Designing a minibinder against an actinomycete HEAT repeat protein

The target is a HEAT repeat domain-containing protein from Actinomycetes, and the sequence used here may be only one domain of it. The binder is an 84-residue helical minibinder.

Target sequence: MTSVSMQDVRRVLEPEEPDYAAMSELGTESLPHLRTLLQGDDQMLASKSAYAASLLEGDQGQDVILSAARSDDPVLRVAAASAAANLPGSSATDVLLGLAADEDAGVRKVALSSIPPDVPKELVSRLQDAAAEAEDGTQRQ

Starting design: NEDEDEEEEDEIISAIHKGKNAVELDKEPEDPKSSLSKKQIRKLMRMFYPKKPMLKLLKKARKKDYPPEIQKNIDEAIKYYEEN

Computed backbone of the complex, before any changes:
């Protein structure tokens, strides 16, 4: 195969439990297809696409993950939070700051459970504080 | 090959971290302030962290000489994935 097709990406992601090791082999040529799937009508495939973007080299998929983090759909926001666990610590923090303060308590909990081990403790505390503030605010509303 | 061992070690460390997080998240009580049920979150975590690859890496991790608190996390994660 001389380039990565949408069919190649879908073959990896369509199974209920995808073989994510195969995503790393497809590489960054999969990104245009992941962007397309993220905006598609299949919620589960979109969620898997957001997560799969985190398996690409470094933070190359960060734009896909951030788009999922801004979705109206809390399932996609959970996918973005889970994806952050695979990112370098600084990139993970960029994604997680908003998600830790998310309006949905489930999204906030996944975000706090997705902090990579290389994030400095000061930034971990900041994420935890953001989540605590959001929890207090939603209780008043 | 020592370079291959480093890559495998990174995957094992990642699996230990993800396994610990999955166990901790599953222990959280149902939260009425979430539109996502605990069952939905568990399904999503299973979708992102498939059972078979996770167990393979965690069982490799169990054979290594990690500190006791890490070994406890590994054992707990294996039990979690085998029961679910």
């Amino acid at each position: 195969m001389t380039s990565v097709s949408m069919q190649d990406v879908r073959r990896v992601l369509e199974p209920e439990e995808p073989d994510y090791a195969a995503m790393s082999e497809l590489g960054t040529e999969s990104l245009p297809h992941l962007r397309t799937l993220l905006q598609g009508d299949d919620q589960m495939l979109a969620s898997k696409s957001a997560y799969a973007a985190s398996l690409l080299e470094g933070d190359q998929g960060q734009d896909v993950i951030l788009s999922a983090a801004r979705s109206d759909d809390p399932v996609l926001r959970v996918a973005a939070a889970s994806a952050a666990a695979n990112l370098p610590g600084s990139s993970a923090t960029d994604v997680l700051l908003g998600l830790a303060a998310d309006e949905d308590a489930g999204v906030r909990k996944v975000a706090l459970s997705s902090i990579p081990p290389d994030v400095p403790k000061e930034l971990v505390s900041r994420l935890q504080d953001a989540a605590a503030e959001a929890e207090d605010g939603t209780q008043r509303q | 090959n020592e370079d291959e061992d480093e890559e495998e070690e990174d995957e094992i460390i990642s699996a230990i971290h993800k396994g610990k997080n999955a166990v901790e998240l599953d222990k959280e009580p149902e939260d009425p302030k979430s539109s996502l049920s605990k069952k939905q979150i568990r399904k999503l975590m299973r979708m992102f962290y498939p059972k078979k690859p996770m167990l393979k890496l965690l069982k490799k991790a169990r054979k290594k000489d990690y500190p006791p608190e890490i070994q406890k996390n590994i054992d707990e994660a294996i039990k979690y994935y085998e029961e679910n």

The starting design lays helix 1, the long loop after it and helix 2 across the target. Helix 1 reaches N86, K109, V110, S113 and I115 of the target through H17, K18, N21 and L25. In the loop, E28 and D31 pair with target K109, K33 with target E135, and S34 and S35 bond to target D104. Helix 2 sets L44, M47 and F48 against the target's M44, S47, K48, Y51, V75, V78, A79 and S82, and Y49 and P50 follow on target Y51, E17 and Y20. Structures and binding outcomes alike are computed, not measured, so experiments could disagree with them. Each mutant is compared with the baseline, the best design so far, which changes only where the text says so.

The first mutant carries H17->F and K18->E, neighbors on helix 1. Scoring the pair suggests poorer predicted binding to the target. H17 starts with a side-chain hydrogen bond to the backbone of target I115; F17 packs against target S114 and I115 instead. K18 gives up its hydrogen bond to target N86, and E18 only grazes A85. The shorter, acidic side chain probably cannot replace lysine's bond, though the pair does not separate the two effects.

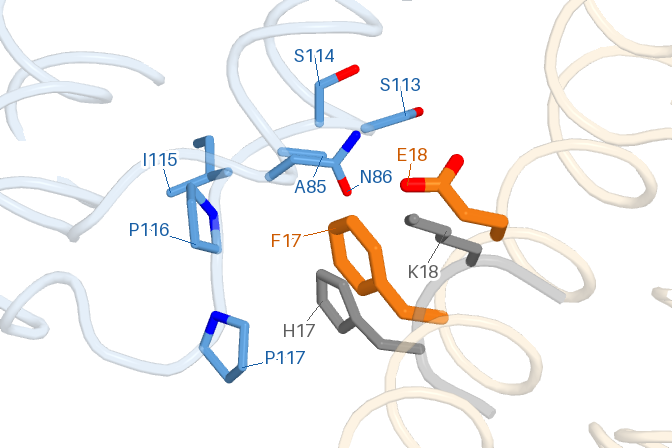
H17->F and K18->E near target N86, S114 and I115, with the old side chains gray, the new ones orange and the target's residues blue. In every panel, a dashed line is a polar contact in that particular model; a bond that most other predictions lack is treated as absent in the text.

The next mutant combines K18->S on helix 1 with S34->M in the loop. Applied to the baseline, the two substitutions are predicted to disfavor binding. S18 finds no lasting partner on the target. S34 hydrogen-bonds to target D104 and to the backbone of G106, whereas M34 only packs against A105 and G106. New packing by S35 on target P74 and by L36 on V75 does not make up the difference. A likely reason is that methionine's side chain cannot hydrogen-bond as serine's does.

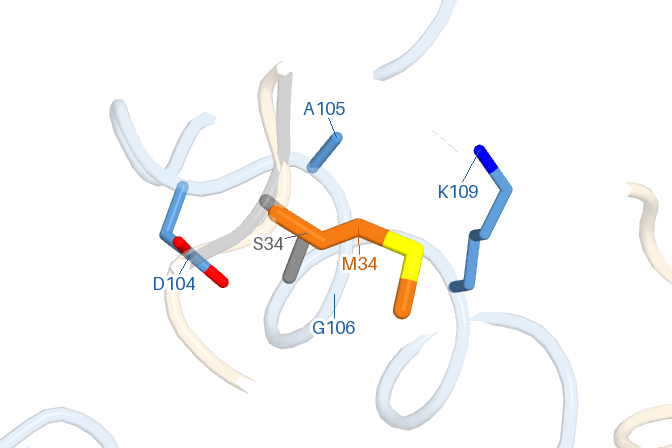
S34->M beside target D104, A105 and G106.

D31->G, in the loop, and P50->R, just after helix 2, come next. Together they seem to diminish predicted affinity by a wide margin. D31 forms a salt bridge with target K109, and G31 hardly meets it. P50 packs on target E17 and Y20; R50 packs on P18 and Y20, and its side chain hydrogen-bonds to the backbone of P18. Nearby, M47 loses its backbone hydrogen bond to target Y20. Glycine has no charge to offer K109, which may contribute, but the arginine's share is unknown.

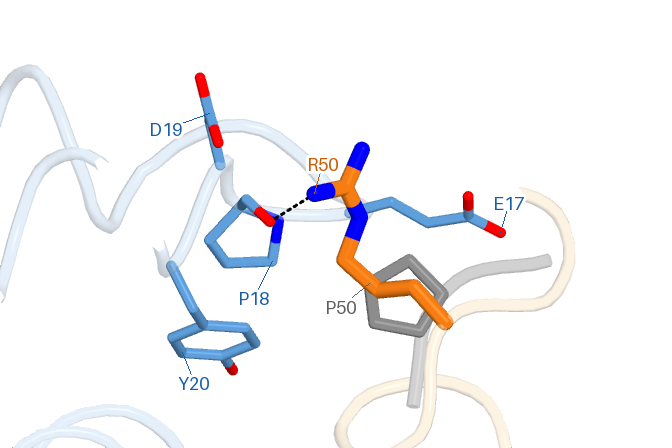
P50->R beside target E17, P18 and Y20.

The following mutant holds H17->Y on helix 1, E28->Y in the loop and F48->Q on helix 2. All told, this variant is predicted to bind the target more weakly. Y17 keeps the side-chain bond to the backbone of target I115 and adds packing on P116 and P117. Q48 stays on target Y51 and hydrogen-bonds to S82, but leaves S47 and A79. Y28 replaces a salt bridge to target K109 with slight contact. That last loss is a plausible cause, since tyrosine carries no charge to hold the lysine.

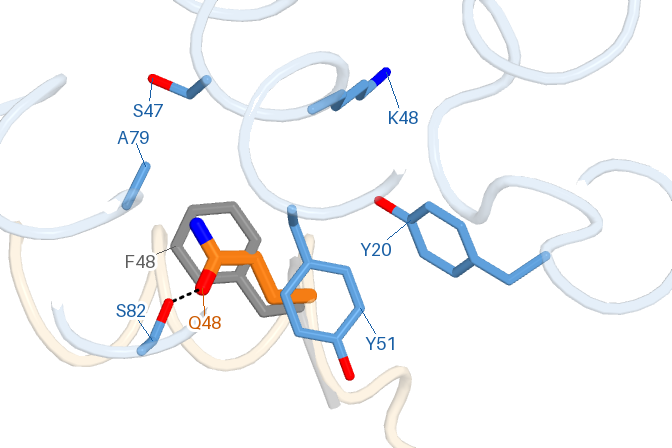
F48->Q among target S47, Y51, A79 and S82.

Next are E28->M in the loop and Y49->H just after helix 2. Set against the baseline, this mutant's predicted binding is found to be superior, and both substitutions carry forward. M28 swaps the salt bridge with target K109 for packing against the same residue. H49 still packs on target Y51 and adds a hydrogen bond to it. L36 shifts from target P74 to V78, and S34 drops its bond to D104. Methionine may suit the hydrocarbon part of the lysine, but the pair leaves the credit shared.

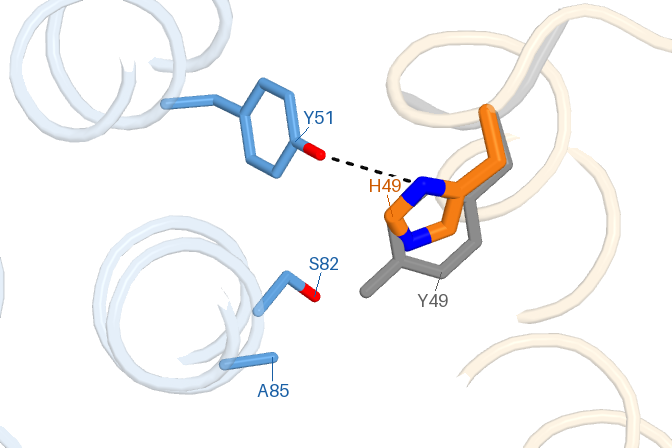
Y49->H beside target Y51 and S82.

From this new baseline, K33->I and L36->Y change two loop positions. The predicted affinity shows a large decline from the baseline. K33 pairs backbone to backbone with target A105, and its side chain bonds to the backbone of E135; I33 has only packing on T138. Y36 moves from target V78 to P74 and D104. Two salt bridges also vanish, D31 with target K109 and R46 with target E17. Isoleucine lacks the charge that suits the acidic surroundings of E135, a likely part of the cost.

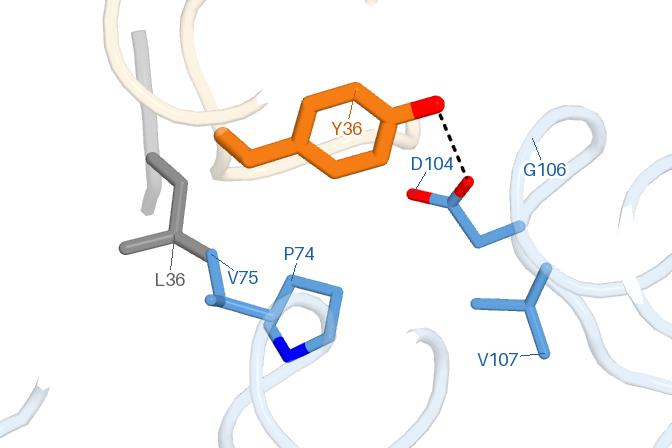
L36->Y near target P74, V75 and D104, with the old binder laid onto the new pose.

R46->Q and F48->A, both on helix 2, form the next mutant. Scoring them suggests essentially unchanged predicted binding to the target. Q46 loses the salt bridge with target E17. A48 gives up packing on target S47, A79 and S82 but stays on Y51 and gains a backbone hydrogen bond to it, while the side chain of H49 bonds to the backbone of S82. These new bonds may offset the lost packing.

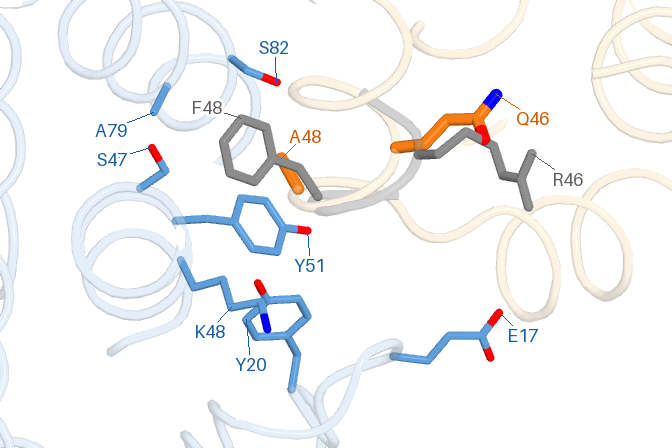
R46->Q and F48->A near target E17, S47, Y51, A79 and S82.

The next mutant joins K33->V in the loop with H49->W after helix 2. Applied to the baseline, the pair is predicted to disfavor binding strongly. W49 retains both the hydrogen bond and the packing on target Y51. V33, however, loses the bonds to target A105 and E135 and scarcely reaches T138, and R46 lets go of target E17. The contacts point more toward position 33, where valine is short and uncharged, but they do not isolate it.

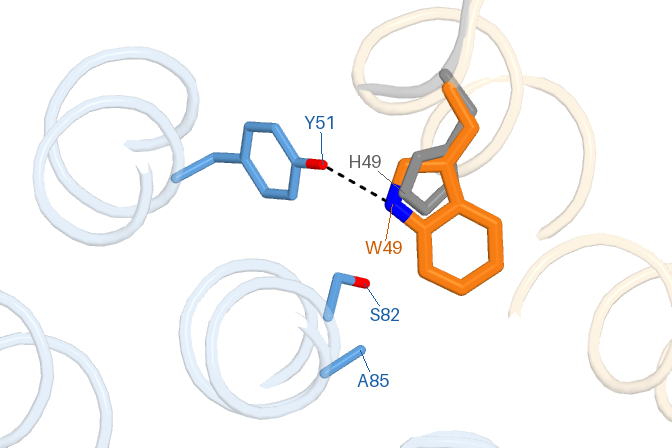
H49->W beside target Y51 and S82.

N21->L on helix 1 and K38->F on helix 2 are tried together. They seem to diminish predicted affinity severely. N21 packs on target S113 and its side chain bonds to that residue's backbone. L21 covers more, touching K109, V110 and S113, but cannot hydrogen-bond, a probable weakness. K18 also loses target N86, and both L25 and D31 lose K109. Position 38 has no steady contact before or after, so its part is unclear.

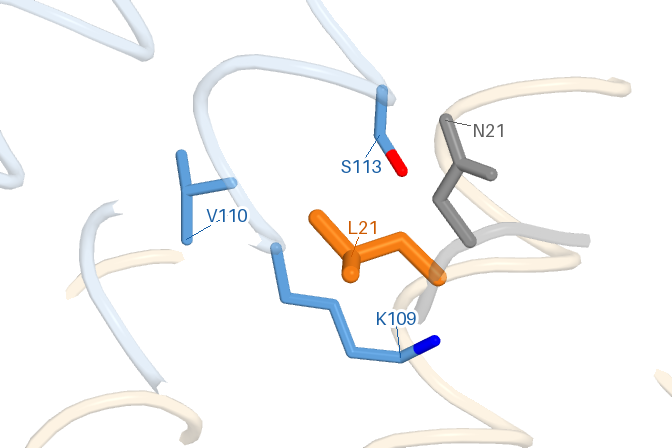
N21->L near target K109, V110 and S113, with the old binder laid onto the new pose.

S35->L in the loop and K43->R on helix 2 make the next mutant. All told, this variant is predicted to bind the target about the same as the baseline, which stands. L35 keeps its backbone hydrogen bond to target D104, loses the side-chain bond and packs on P74. R43 gains a salt bridge with target E16 and packing on M44, where K43 has only marginal contact. Against that, D31 loses its salt bridge with K109 and K33 its backbone pairing with A105. Gains and losses may roughly cancel.

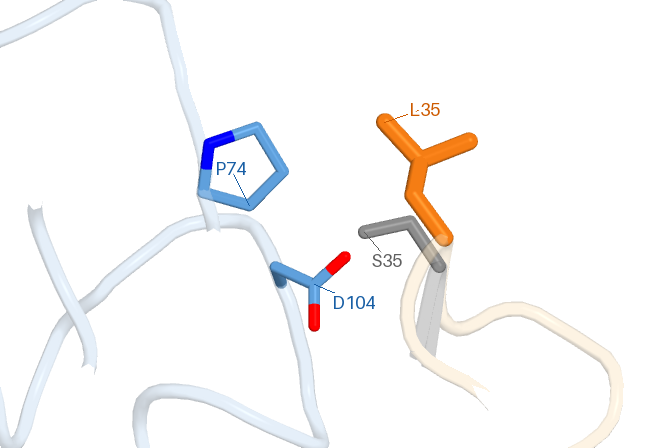
S35->L beside target P74 and D104.

N21->L returns, now with L36->I in the loop. Set against the baseline, the mutant's predicted binding is inferior. L21 packs on target S113 but again lacks the bond to its backbone. I36 holds V78 and adds P74, so its own contacts look sound. Elsewhere, L25 leaves target K109 and K33 loses its backbone pairing with A105. The missing polar group at 21 is a reasonable suspect, not a proven one.

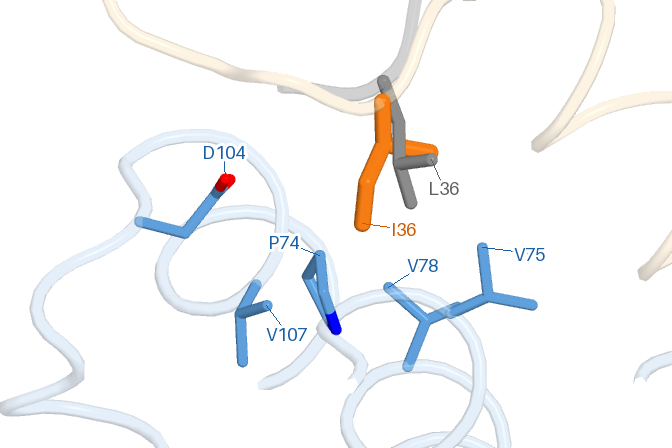
L36->I near target P74, V75 and V78.

Three helix substitutions follow: N21->Q, L25->F and M47->L. The predicted affinity is a decline from the baseline. Q21 preserves both the packing on target S113 and the bond to its backbone. F25 keeps K109 and trades S113 for V110. L47 retains packing on target K48 but loses M44 and the backbone hydrogen bond to Y20, and R46 loses E17. Branched leucine may fit this spot less well than slender methionine, though three changes are entangled.

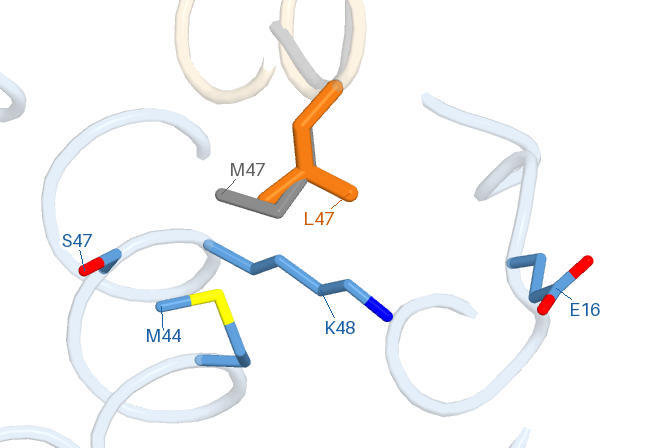
M47->L near target E16, M44, S47 and K48.

The next mutant has H17->I and A22->I on helix 1 and E76->A on helix 4. Scoring the trio suggests better predicted binding to the target, and all three carry forward. In the current baseline H17 packs on target P117, and I17 does the same. Positions 22 and 76 have no steady target contact before or after. K33 gains packing on target T138, S34 a bond to D104 and L36 packing on P74. A nonpolar residue suits P117, but the contacts do not fully explain the gain.

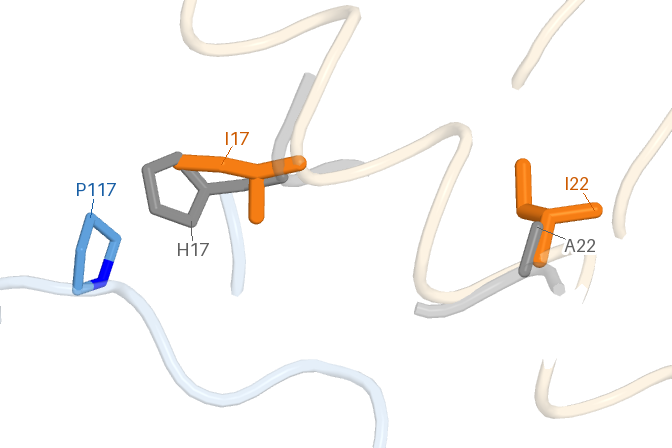
H17->I and A22->I on helix 1, with target P117.

With that baseline in place, M47->I on helix 2 joins P50->A after it. Applied together, they are predicted to disfavor binding. I47 still packs on target M44 and K48 but loses the backbone bond to Y20. A50 leaves target E17 and only skims Y20. H49 also loses its packing on Y51, and F48 its packing on S82. Alanine is smaller than proline and probably covers this edge less well.

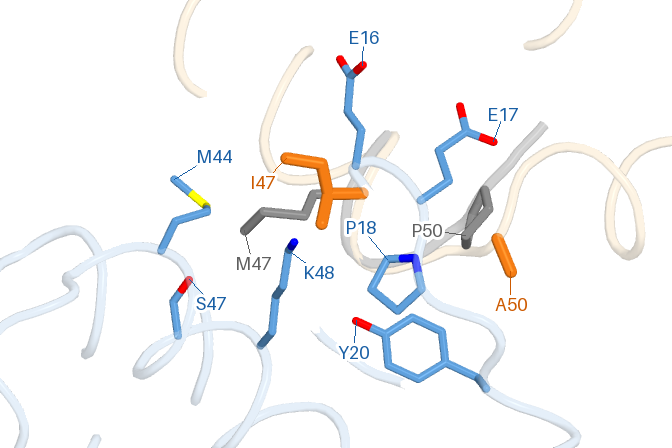
M47->I and P50->A near target E17, Y20, M44 and K48.

S35->K in the loop and H49->I after helix 2 come next. They seem to leave predicted affinity about intact, and the baseline stays. K35 loses serine's side-chain bond to target D104 but keeps the backbone one, which does not depend on a serine side chain. I49 has little left of the packing on target Y51. D31 loses its salt bridge with K109, while L36 and I41 gain packing on G106.

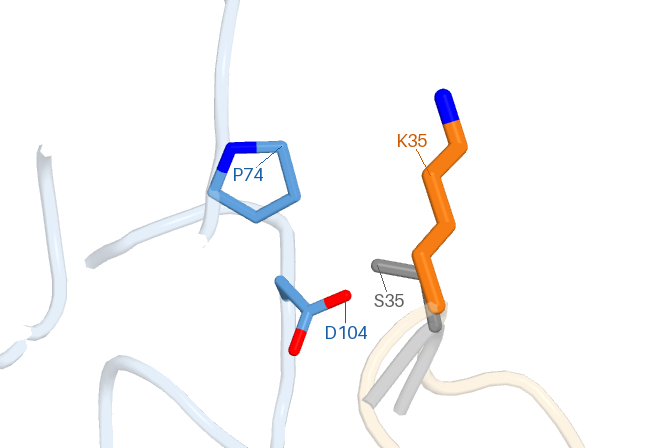
S35->K beside target P74 and D104.

K33->R and S35->Y in the loop are combined with F48->A on helix 2. All told, this variant is predicted to bind the target much more weakly. R33 keeps the salt bridge with target E135 but loses the backbone pairing with A105 and packing on T138 and Q139. Y35 keeps only its backbone bond to D104. A48 loses S47, A79 and S82, yet gains a backbone bond to Y51. Positive charge alone may not be enough at 33; the three effects remain unseparated.

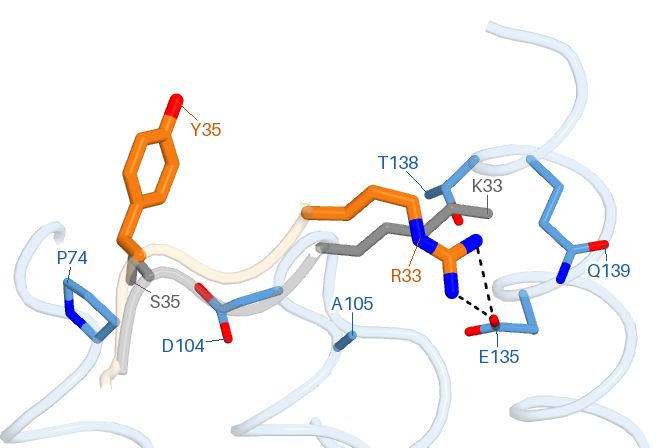
K33->R and S35->Y near target D104, A105, E135 and T138.

L25->K on helix 1 and M47->I on helix 2 follow. Set against the baseline, this mutant's predicted binding is inferior. K25 hydrogen-bonds to target S113 and packs on it and V110, but leaves K109. I47 keeps the backbone bond to target Y20 and packing on K48, and loses M44. Placing a lysine near the target's own K109 puts like charges close together, a possible cost.

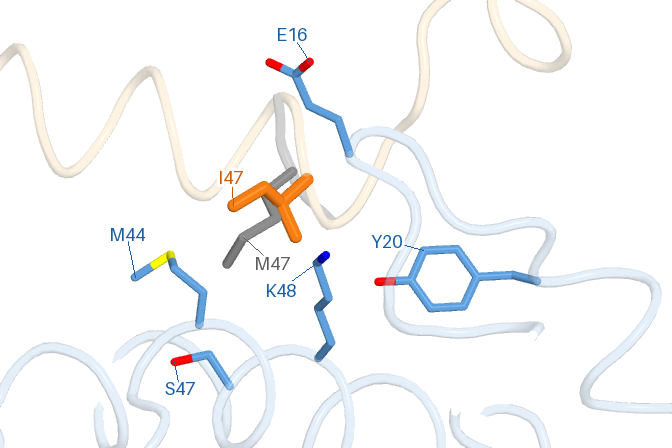
M47->I near target Y20, M44 and K48.

The next mutant pairs M28->Q in the loop with Y81->F on helix 4. The predicted affinity is an improvement over the baseline, and both substitutions carry forward. Q28 packs on target K109 just as M28 does. Position 81 has no steady target contact in either form, and S34 even loses its bond to D104. The contacts therefore do not explain the gain; a polar side chain may simply be more at ease beside a charged lysine.

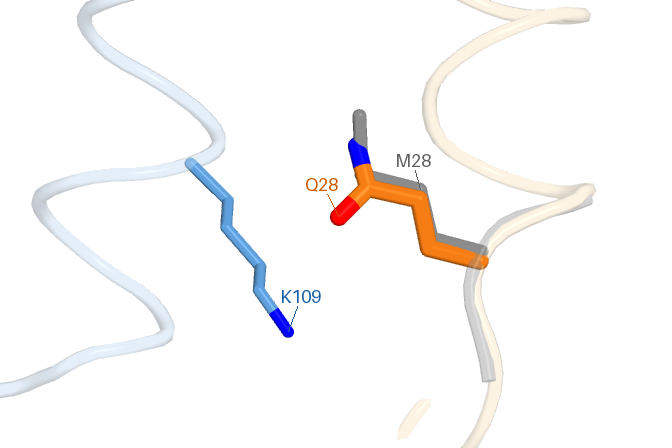
M28->Q beside target K109.

S34->N and S35->P in the loop are joined by M47->F on helix 2. Scoring them suggests far poorer predicted binding to the target. N34 bonds to target D104 and to the backbone of A105, but loses the backbone of G106. F47 keeps Y20, M44 and K48 and adds E16. P35 loses both of serine's bonds to D104, and D31 and I17 lose K109 and P117. Rigid proline, with no polar side chain, is a poor stand-in for serine, though its share is not isolated.

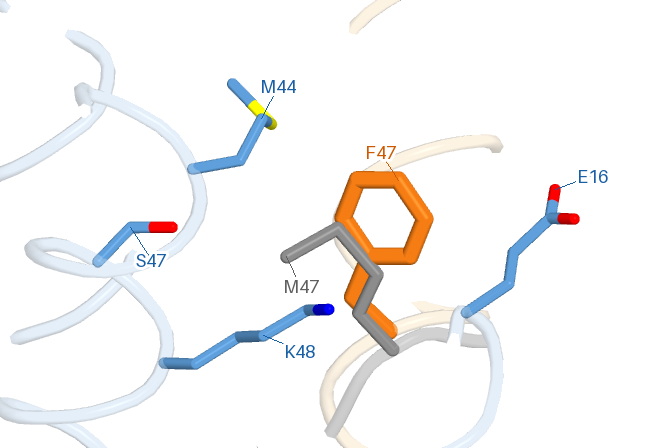
M47->F near target E16, M44, S47 and K48.

The best design overall is therefore the M28->Q, Y81->F mutant. Relative to the start it carries H17->I, A22->I, E28->Q, Y49->H, E76->A and Y81->F, and it is predicted to bind far better than the starting design, with a confidently modelled interface.

Final design: NEDEDEEEEDEIISAIIKGKNIVELDKQPEDPKSSLSKKQIRKLMRMFHPKKPMLKLLKKARKKDYPPEIQKNIDAAIKYFEEN

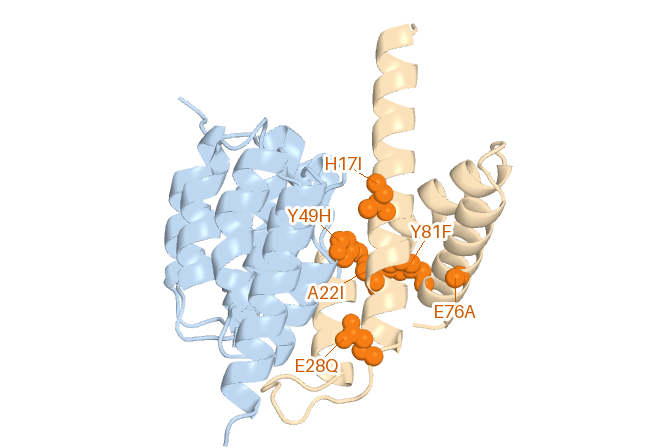
The whole final complex, with the target pale blue, the binder pale orange and the side chains that differ from the start as orange spheres.

What this target wants, as far as the predictions go, is a mix of polar anchors and close-fitting nonpolar side chains. On helix 1 they favor lysine at 18 for target N86, asparagine at 21 for the backbone of S113, and leucine at 25; isoleucine at 17 sits well on P117. In the loop, target K109 favors an acid at 31 and a side chain at 28 that can lie against it, glutamine in the best design. Lysine at 33 looks important: isoleucine, valine and arginine there all appear in much weaker mutants, though never alone. Serine at 34 and 35 serves the A105-G106 stretch and D104. Position 35 tolerates leucine or lysine in the pairs tried, while proline is best avoided.

On helix 2, methionine at 47 is the safest choice, since leucine, isoleucine and phenylalanine appear only in weaker mutants, always with other changes. Leucine at 36 and proline at 50 are also worth keeping. Phenylalanine at 48 fills a broad patch, but its value is less settled, because alanine there is neutral in one combination and part of a large loss in another. Histidine at 49 suits target Y51, without being clearly essential. The gains that include positions 22, 76 and 81 come without steady target contact there, so those changes merit testing one at a time.